# Design review: a nanobody against a Persicobacter sigma factor sensor

The surface this nanobody covers is largely helical and rich in arginine and lysine, with leucines and glutamates among them. It belongs to a Persicobacter sensor of an ECF-type sigma factor, and the sequence may represent just one domain.

Target sequence: MKRQFITNSIKTIFVLMFCSTIQLSFAQGNNREKIHNYKVAYFTEQLDLSSQDAEVFWPVYNKMNKEAETLRRQMRRLVEDIKTGNYADKEEQGLQEVFELKTREVDIQKKYLSEMAEALDAGIALQVPILEAEFRRKLLKNAENRKRGGSRNK

Starting nanobody: DVQLVESGGGSVQAGGSLRLSCAASGRTSDIVDVAWFRQAPGKEREFVVAISWNGGDTSYADSVKGRFTISVDNAKDTVYLQMNSLKPEDTAVYYCAALAFFVDFEDFDVYWGLGTQVTVSS

Structure prediction before any mutation:
């Protein structure tokens, strides 16, 4: 629901939007939890993780994802700035920034996949990128229409 | 949020070709994968093909391998589906779907277009 309606008081607007937004936020939060739980179940099964292995795997994997998410946000901002012309007359600088971010992406993968290989085994670490791609495709293949308000401006 | 608009549908005789487009707008930098689905009357919606937003990774349903080709043009934020050697069984409403990151979360959301009709006559 995109109803930025009365902004004279953020609290007042939050109250009115909160009745609708609280319901949407709770439903959205439940969907995120469901997706996360699905990912955990899928990876645990596909990697054949024992309870003991899972206690080692998930903290490492979660740290890797957190760093990767920060990097994705930085890359997204850089791409948006380039597309909107903010690097006009700075194209060489923009290219170097792209290279730096891509290098960091490789470094993140090398760091954490190596840590997984050392703490568990290289077979598990090697499967992680494959399972990530497969999980994205499972989300798409099993996707249903989000609620009719999900395409907010249907 | 991401909005998707399909186009390129229509009627064609068996053996013919069509090219579908899926134009993305809004927060398109959040997109990681795009897929085409189709739904024939009285049937469940089925997966057809997917591509990563960077264009490197594709997967096709067995029923369309060798006949359909997906591609992405990031300059136009548009995904294309080239459909060749069309069969009456390909008749369906074709939907574009995008898998996108939530900002500041590890999870994904899926956005759908409204669909475009493809009709293949014998």
């Amino acid at each position: 629901m995109k109803r930025q309606f009365i902004t004279n008081s953020i609290k007042t607007i939050f109250v009115l939007m909160f009745c609708s937004t609280i319901q949407l936020s709770f439903a959205q939060g439940n969907n995120r939890e469901k997706i996360h739980n699905y990912k955990v179940a899928y990876f645990t099964e596909q990697l054949d993780l024992s309870s003991q292995d899972a206690e080692v795997f998930w903290p490492v994997y979660n740290k890797m994802n957190k760093e990767a998410e920060t990097l994705r946000r930085q890359m997204r901002r850089l791409v948006e700035d380039i597309k909107t012309g903010n690097y006009a007359d700075k194209e060489e600088q923009g290219l170097q920034e792209v290279f730096e971010l891509k290098t960091r992406e490789v470094d993140i993968q090398k760091k954490y996949l190596s840590e997984m290989a050392e703490a568990l085994d290289a077979g598990i670490a090697l499967q992680v990128p494959i399972l990530e791609a497969e999980f994205r495709r499972k989300l798409l293949k099993n996707a249903e229409n989000r609620k009719r308000g999900g395409s907010r401006n249907k | 949020d991401v909005q998707l608009v399909e186009s390129g549908g229509g009627s064609v005789q068996a053996g013919g070709s069509l090219r579908l487009s899926c134009a993305a707008s809004g927060r398109t930098s959040d997109i990681v994968d795009v897929a085409w689905f189709r739904q024939a009357p009285g049937k469940e919606r089925e997966f057809v093909v997917a591509i990563s937003w960077n264009g490197g990774d594709t997967s096709y349903a067995d029923s369309v391998k060798g006949r359909f080709t997906i591609s992405v043009d990031n300059a136009k934020d548009t995904v294309y589906l080239q459909m060749n050697s069309l069969k009456p069984e390909d008749t369906a409403v074709y939907y574009c779907a995008a898998l996108a990151f939530f900002v500041d979360f590890e999870d994904f959301d899926v956005y759908w277009g409204l669909g475009t009709q493809v009709t293949v006559s014998s």

All structures here are computed, so every binding effect is a prediction rather than a measurement. Numbering runs sequentially along each chain, without an antibody scheme. Edits are always to the binder, and each design is compared with the baseline, the best design so far.

## 1. E106L + Y111F

With E106L + Y111F, predicted affinity falls sharply, and the starting design remains the baseline. In CDR3, Glu106 only grazes the target's Asn65 and Tyr111 has no lasting contact, yet the variant cannot be placed reliably on the target. Both edits remove polar groups, but these sparse contacts do not explain the loss.

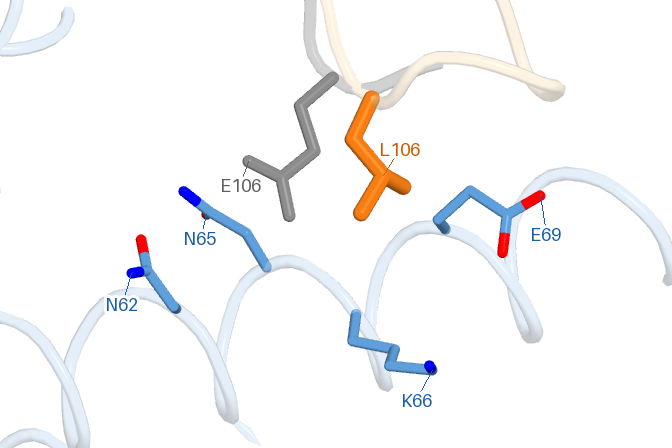
E106L near target Asn62, Asn65, Lys66 and Glu69, with the old side chain gray, the new one orange and target residues blue. Dashes in these pictures mark polar contacts in a single prediction; the discussion ignores those that don't recur across predictions.

## 2. S29Y + D109S

S29Y + D109S may make the binder more potent, by prediction, and becomes the baseline. Ser29 in CDR1 rests against target Arg76 and hydrogen-bonds to Glu80. The larger tyrosine gives up that bond, spreads over Met75, Arg76 and Val79, and makes a backbone hydrogen bond with Arg72. In CDR3, Ser109 loses the aspartate's contact with target Arg146, while Glu106 gains one with target Arg32. Broader nonpolar contact could help, but neither edit can be credited separately.

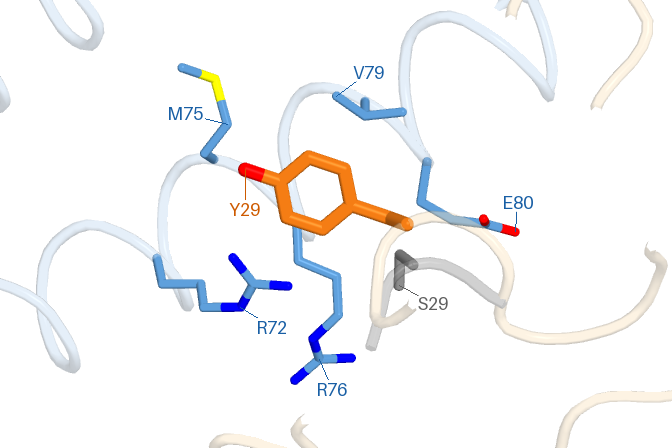
S29Y among target Arg72, Met75, Arg76, Val79 and Glu80.

## 3. I31F + D57E

Introducing I31F + D57E is predicted to lower binding greatly, so the baseline stands. Ile31 in CDR1 just brushes target Arg72, while Asp57 in CDR2 holds Arg137 through a salt bridge and a backbone hydrogen bond. No dependable binding arrangement emerges for the variant. Glutamate keeps the charge but may reach too far, or phenylalanine may crowd CDR1.

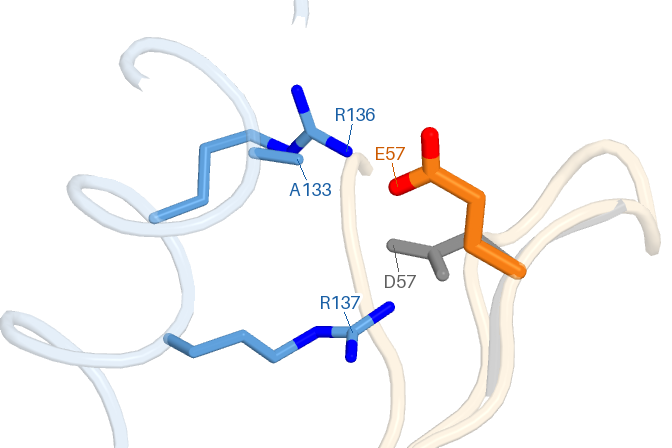
D57E overlaid on the baseline pose beside target Ala133, Arg136 and Arg137.

## 4. V110A + Y111F

V110A + Y111F seems to hurt predicted binding badly and is dropped. In CDR3, Val110 lies against target Leu140 and Ala143, and Tyr111 now meets Asn153. The variant's placement is uncertain. Alanine would cover less of that nonpolar patch, although Y111F, shared with design 1, could also be responsible.

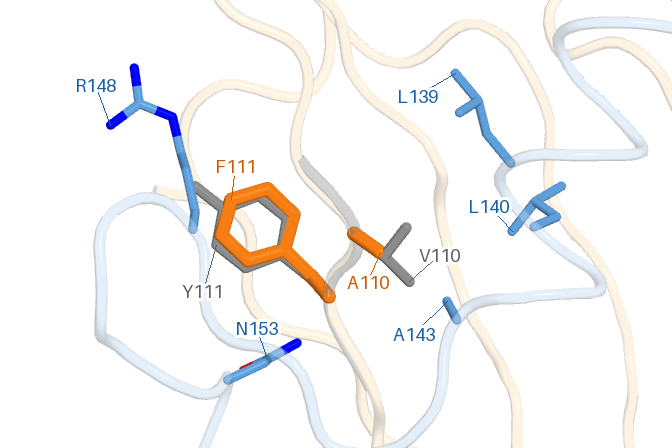
V110A + Y111F overlaid on the baseline pose near target Leu139, Leu140, Ala143 and Asn153.

## 5. D33L

For D33L, computed affinity is far worse, and the baseline is kept. Asp33 in CDR1 sits against target Arg136 and forms salt bridges with it and Arg137. With leucine, no convincing complex forms in the model. This single edit suggests that a nonpolar side chain cannot replace a carboxylate beside these arginines.

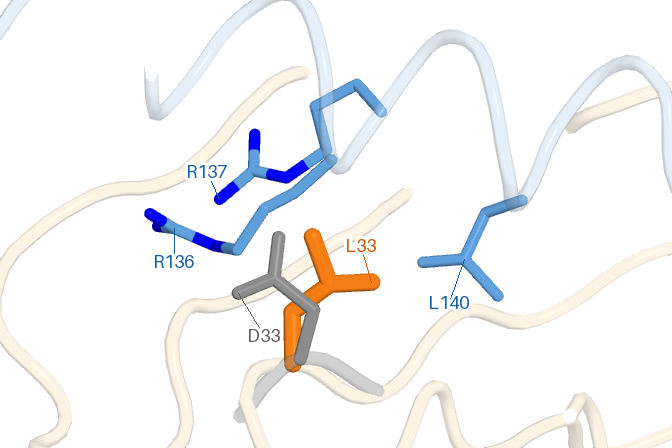
D33L overlaid on the baseline pose beside target Arg136, Arg137 and Leu140.

## 6. A50Y + F105Q

A50Y + F105Q is expected to leave the binder much less potent and is set aside. Ala50 in CDR2 touches target Arg137, while Phe105 in CDR3 only skims target Gln28 and Arg32. The variant has no trustworthy pose. Tyrosine may be too bulky beside Arg137, but losing the CDR3 ring could matter too.

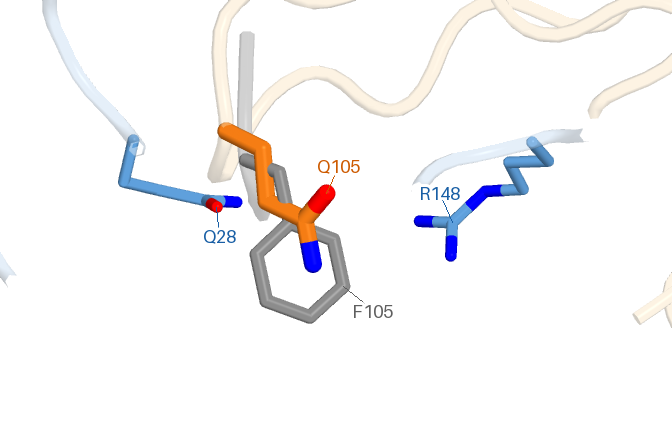
F105Q overlaid on the baseline pose with target Gln28 and Arg148.

## 7. F102S

Introducing F102S leaves predicted binding about the same, and the edit is not adopted. Neither phenylalanine nor serine at this CDR3 position engages the target consistently, though framework Ala35 gains contact with target Leu140. The ring appears dispensable in this baseline.

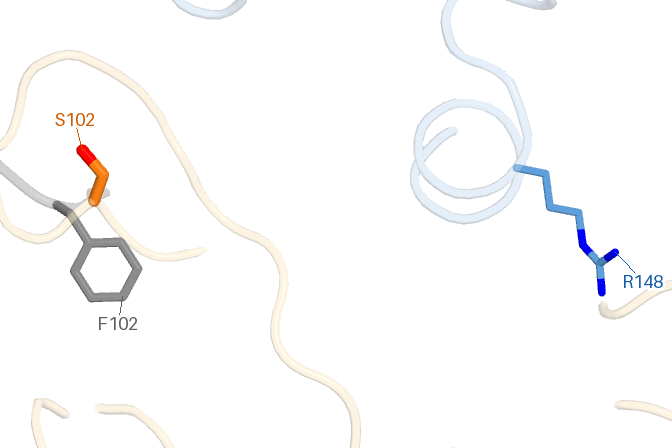
F102S shown with target Arg148.

## 8. D30R + Y111K

D30R + Y111K appears very damaging to modelled binding, leaving the baseline unchanged. Asp30 in CDR1 has a salt bridge to target Arg76 and a backbone hydrogen bond with Arg72, and Tyr111 touches target Asn153. The variant finds no reliable fit. Both edits add positive charge against a basic surface, so repulsion is plausible, especially at position 30.

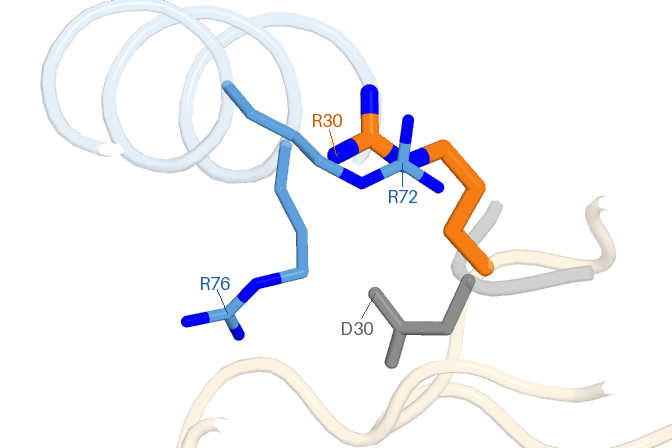
D30R overlaid on the baseline pose beside target Arg72 and Arg76.

## 9. D33Y + F102Y

With D33Y + F102Y, predicted affinity drops steeply, and neither edit is kept. Phe102 has no regular target partner, whereas Asp33 pairs with target Arg136 and Arg137. The modelled complex becomes unreliable. Tyrosine can stack against arginine but lacks the negative charge, which fits the D33L result without clearing F102Y.

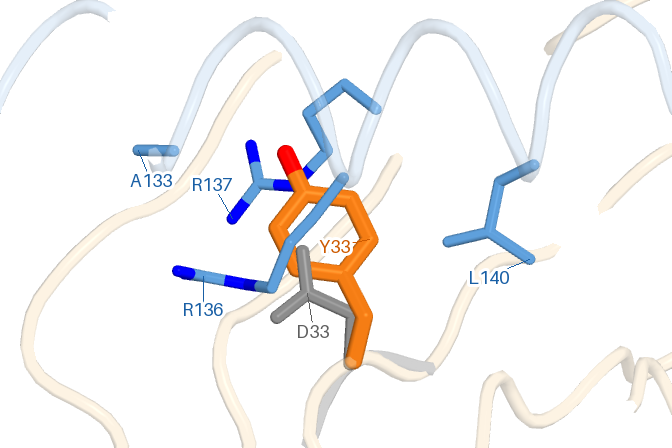
D33Y overlaid on the baseline pose near target Ala133, Arg136, Arg137 and Leu140.

## 10. R27Y + D33L

R27Y + D33L is predicted to make the binder far less potent, so the baseline holds. Arg27 in CDR1 sits near target Arg76, and tyrosine would remove that repulsion. Leucine again removes the carboxylate facing target Arg136 and Arg137, and the pose is again unresolved. Any benefit from R27Y is too small to rescue D33L.

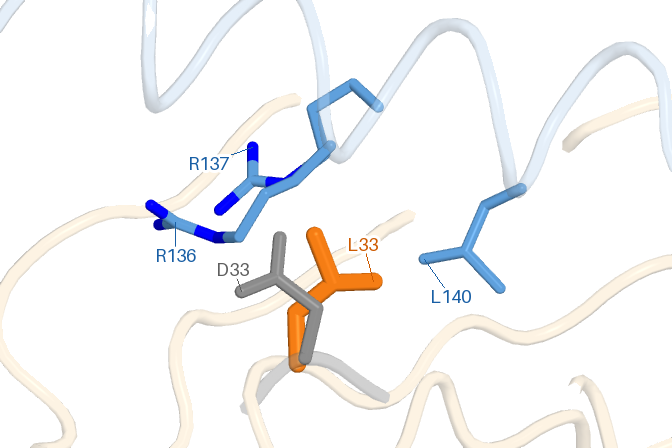
D33L, from the paired edit, overlaid on the baseline pose with target Arg136, Arg137 and Leu140.

## 11. F101M + S109E

Introducing F101M + S109E raises predicted binding and sets a new baseline. In CDR3, Phe101 lies against target Glu69 and Arg72, whereas methionine reaches Leu139. Position 109 has no persistent partner before or after.

Binder Val103 gains contact and a backbone hydrogen bond with target Arg72, Ala35 meets target Leu140, and Glu106 escapes its repulsive proximity to target Glu69. Flexible methionine may let the loop settle, and glutamate may complement the basic surface, but their contributions are not separated.

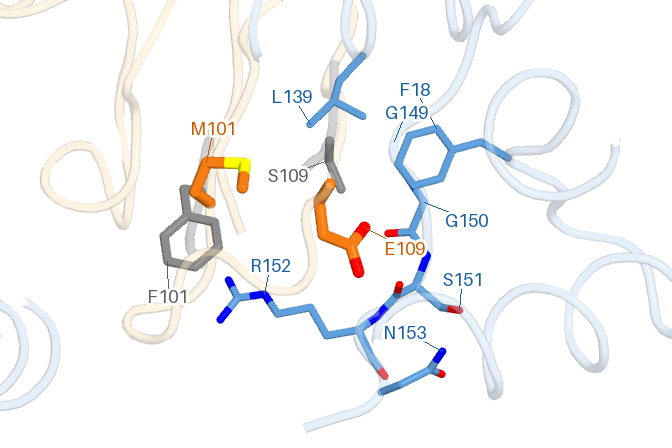
F101M + S109E with target Leu139 and the stretch from Gly149 to Asn153.

## 12. T28V + D104E

T28V + D104E seems to hurt predicted binding severely and is rejected. Thr28 in CDR1 has no stable contact, and valine only grazes target Lys83. In CDR3, Glu104 stays against target Glu69 but loses the aspartate's salt bridge to target Arg32. The binder moves, breaking the Val103 backbone bond and Phe105 contact with target Arg72, as well as the Phe37 contact with target Leu140. Side-chain length may matter at 104, though T28V confounds the reading.

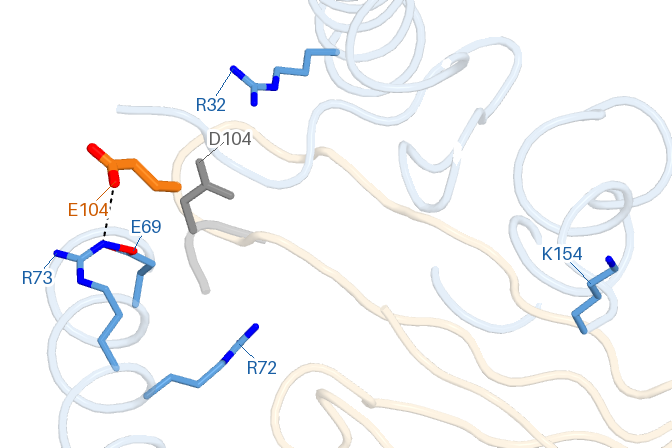
D104E near target Arg32, Glu69, Arg72 and Arg73.

## 13. D57T

For D57T, computed affinity worsens, and the baseline stays. Threonine keeps the backbone hydrogen bond with target Arg137 but replaces the salt bridge with a neutral hydrogen bond. Phe105 gains interactions with target Glu69, while Phe37, Met101 and Val103 lose nonbonded contacts with target Leu140, Leu139 and Arg72, respectively. Together with design 3, this suggests that both aspartate's charge and its short reach suit the site.

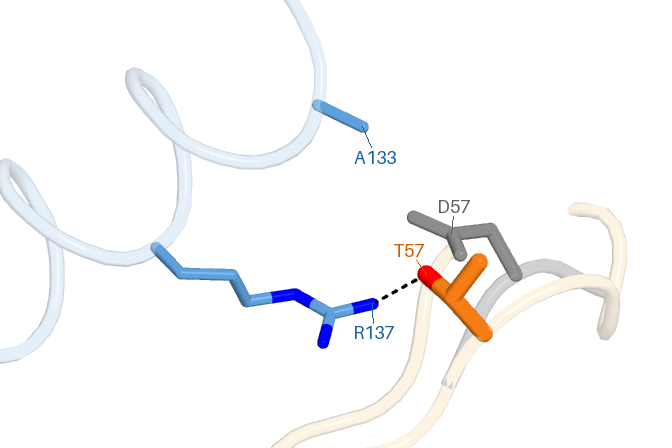
D57T beside target Ala133 and Arg137.

## 14. Y29S

Y29S is predicted to make the binder more potent and becomes the baseline. Restoring serine sacrifices contact with target Val79, keeps contact with Arg76 and adds a backbone hydrogen bond to it. Binder Asp30 also settles against Arg76, Met101 bonds to it through the backbone, and framework Asp77 forms a salt bridge with target Lys83.

Arg27 no longer crowds target Arg76, although Phe37 and Met101 lose contact with target Leu140 and Leu139. The smaller residue apparently allows a closer fit around Arg76. Tyrosine's earlier gain may have depended on D109S or on the previous CDR3.

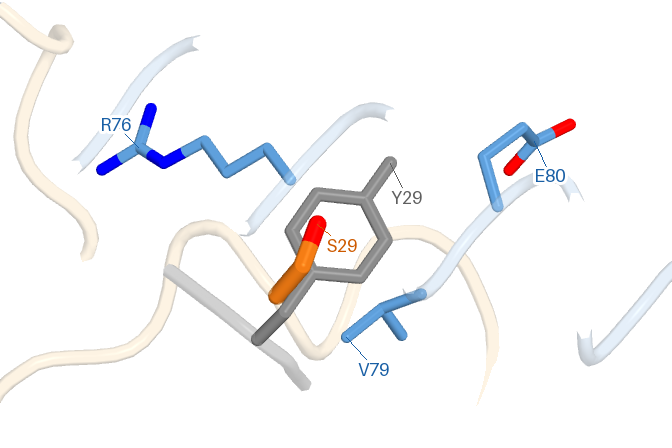
Y29S beside target Arg76, Val79 and Glu80.

## 15. F102S

Introducing F102S now lowers predicted binding greatly, so phenylalanine stays. Phe102 lightly touches target Arg32 and Arg76, and serine brushes only Arg76. The binder repositions: CDR3 gains interactions with target Arg73 and Arg76, but Thr28 loses its hydrogen bond to target Lys83 and Ser29 releases Arg76. The ring may support this baseline's loop shape, since the same edit is neutral in design 7.

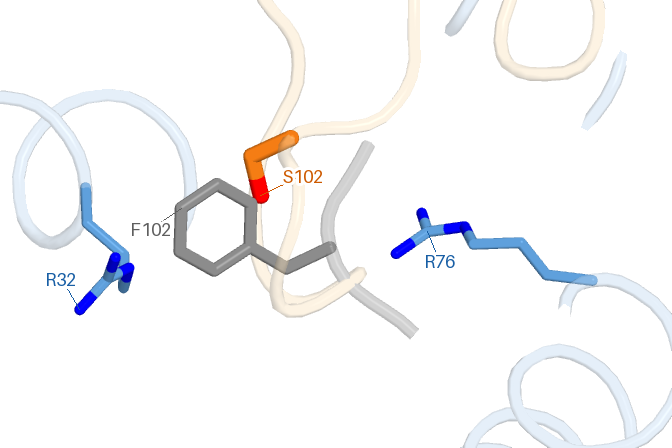
F102S near target Arg32 and Arg76.

## 16. D104K

D104K seems to hurt modelled binding and is not retained. Asp104 has a salt bridge to target Arg32, a backbone hydrogen bond with Asn65 and contact with Glu69. Lysine touches Glu69 and Arg32 but loses those bonds and brings positive charge beside the arginine. As the binder reorients, Phe105 engages target Tyr61, Asn65 and Glu69, while Ser29 and Asp30 lose contacts with target Arg76. The missing salt bridge, shared with design 12, may contribute.

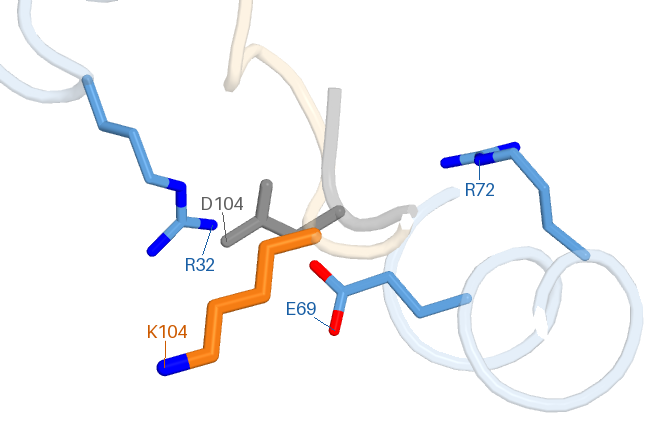
D104K among target Arg32, Glu69 and Arg72.

## 17. S29Y + G56E

With S29Y + G56E, predicted affinity is far worse, and the baseline is unchanged. Tyr29 covers target Arg76 and Val79 but loses serine's backbone bond, and position 56 in CDR2 has no consistent contact either way. In the altered pose, Asp107 hydrogen-bonds to target Gln28, but the Met101 and Val103 backbone bonds to target Arg76 and Arg72 disappear. Arg27 again approaches target Arg76. This largely reverses design 14, though G56E may add to the loss.

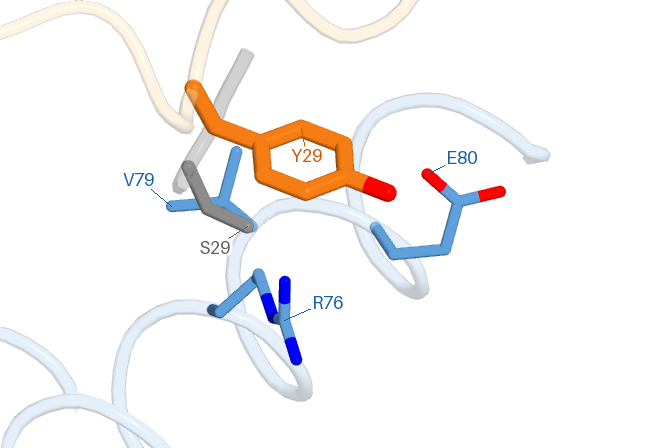
S29Y beside target Arg76, Val79 and Glu80.

## The best design

Design 14 is best overall, with a confidently modelled interface and far better predicted binding than the start. Its net edits are F101M + D109E.

Final nanobody: DVQLVESGGGSVQAGGSLRLSCAASGRTSDIVDVAWFRQAPGKEREFVVAISWNGGDTSYADSVKGRFTISVDNAKDTVYLQMNSLKPEDTAVYYCAALAMFVDFEDFEVYWGLGTQVTVSS

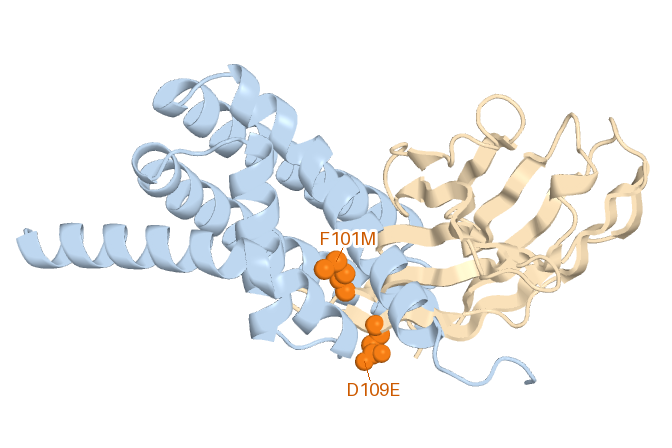
The final complex, with the target pale blue, the binder pale orange and side chains that differ from the start as orange spheres.

## What this target wants

The predictions favor short acidic side chains facing the target's arginines: Asp33 at Arg136 and Arg137, Asp57 at Arg137, and Asp104 at Arg32. Single edits support each of these. Asp30 at target Arg76 has weaker support from a paired edit, and the framework salt bridges from Asp77 to target Lys83 and Arg45 to target Glu144 are untested.

The favored model covers target Leu139, Leu140 and Ala143 with nonpolar Leu99, Phe108 and Val110. A small Ser29 and flexible Met101 make backbone bonds with target Arg76, with Val103 alongside at Arg72. Met101 and Glu109 are supported only as a pair, and Phe102 matters in this context despite its light contact.

The predictions argue against neutralizing or reversing the key aspartates. Paired edits also counsel caution about lengthening them, adding bulk at 31 or 50, shrinking Val110 or replacing Tyr111. An edit that looks harmless or helpful on one baseline needs checking again once the loops change.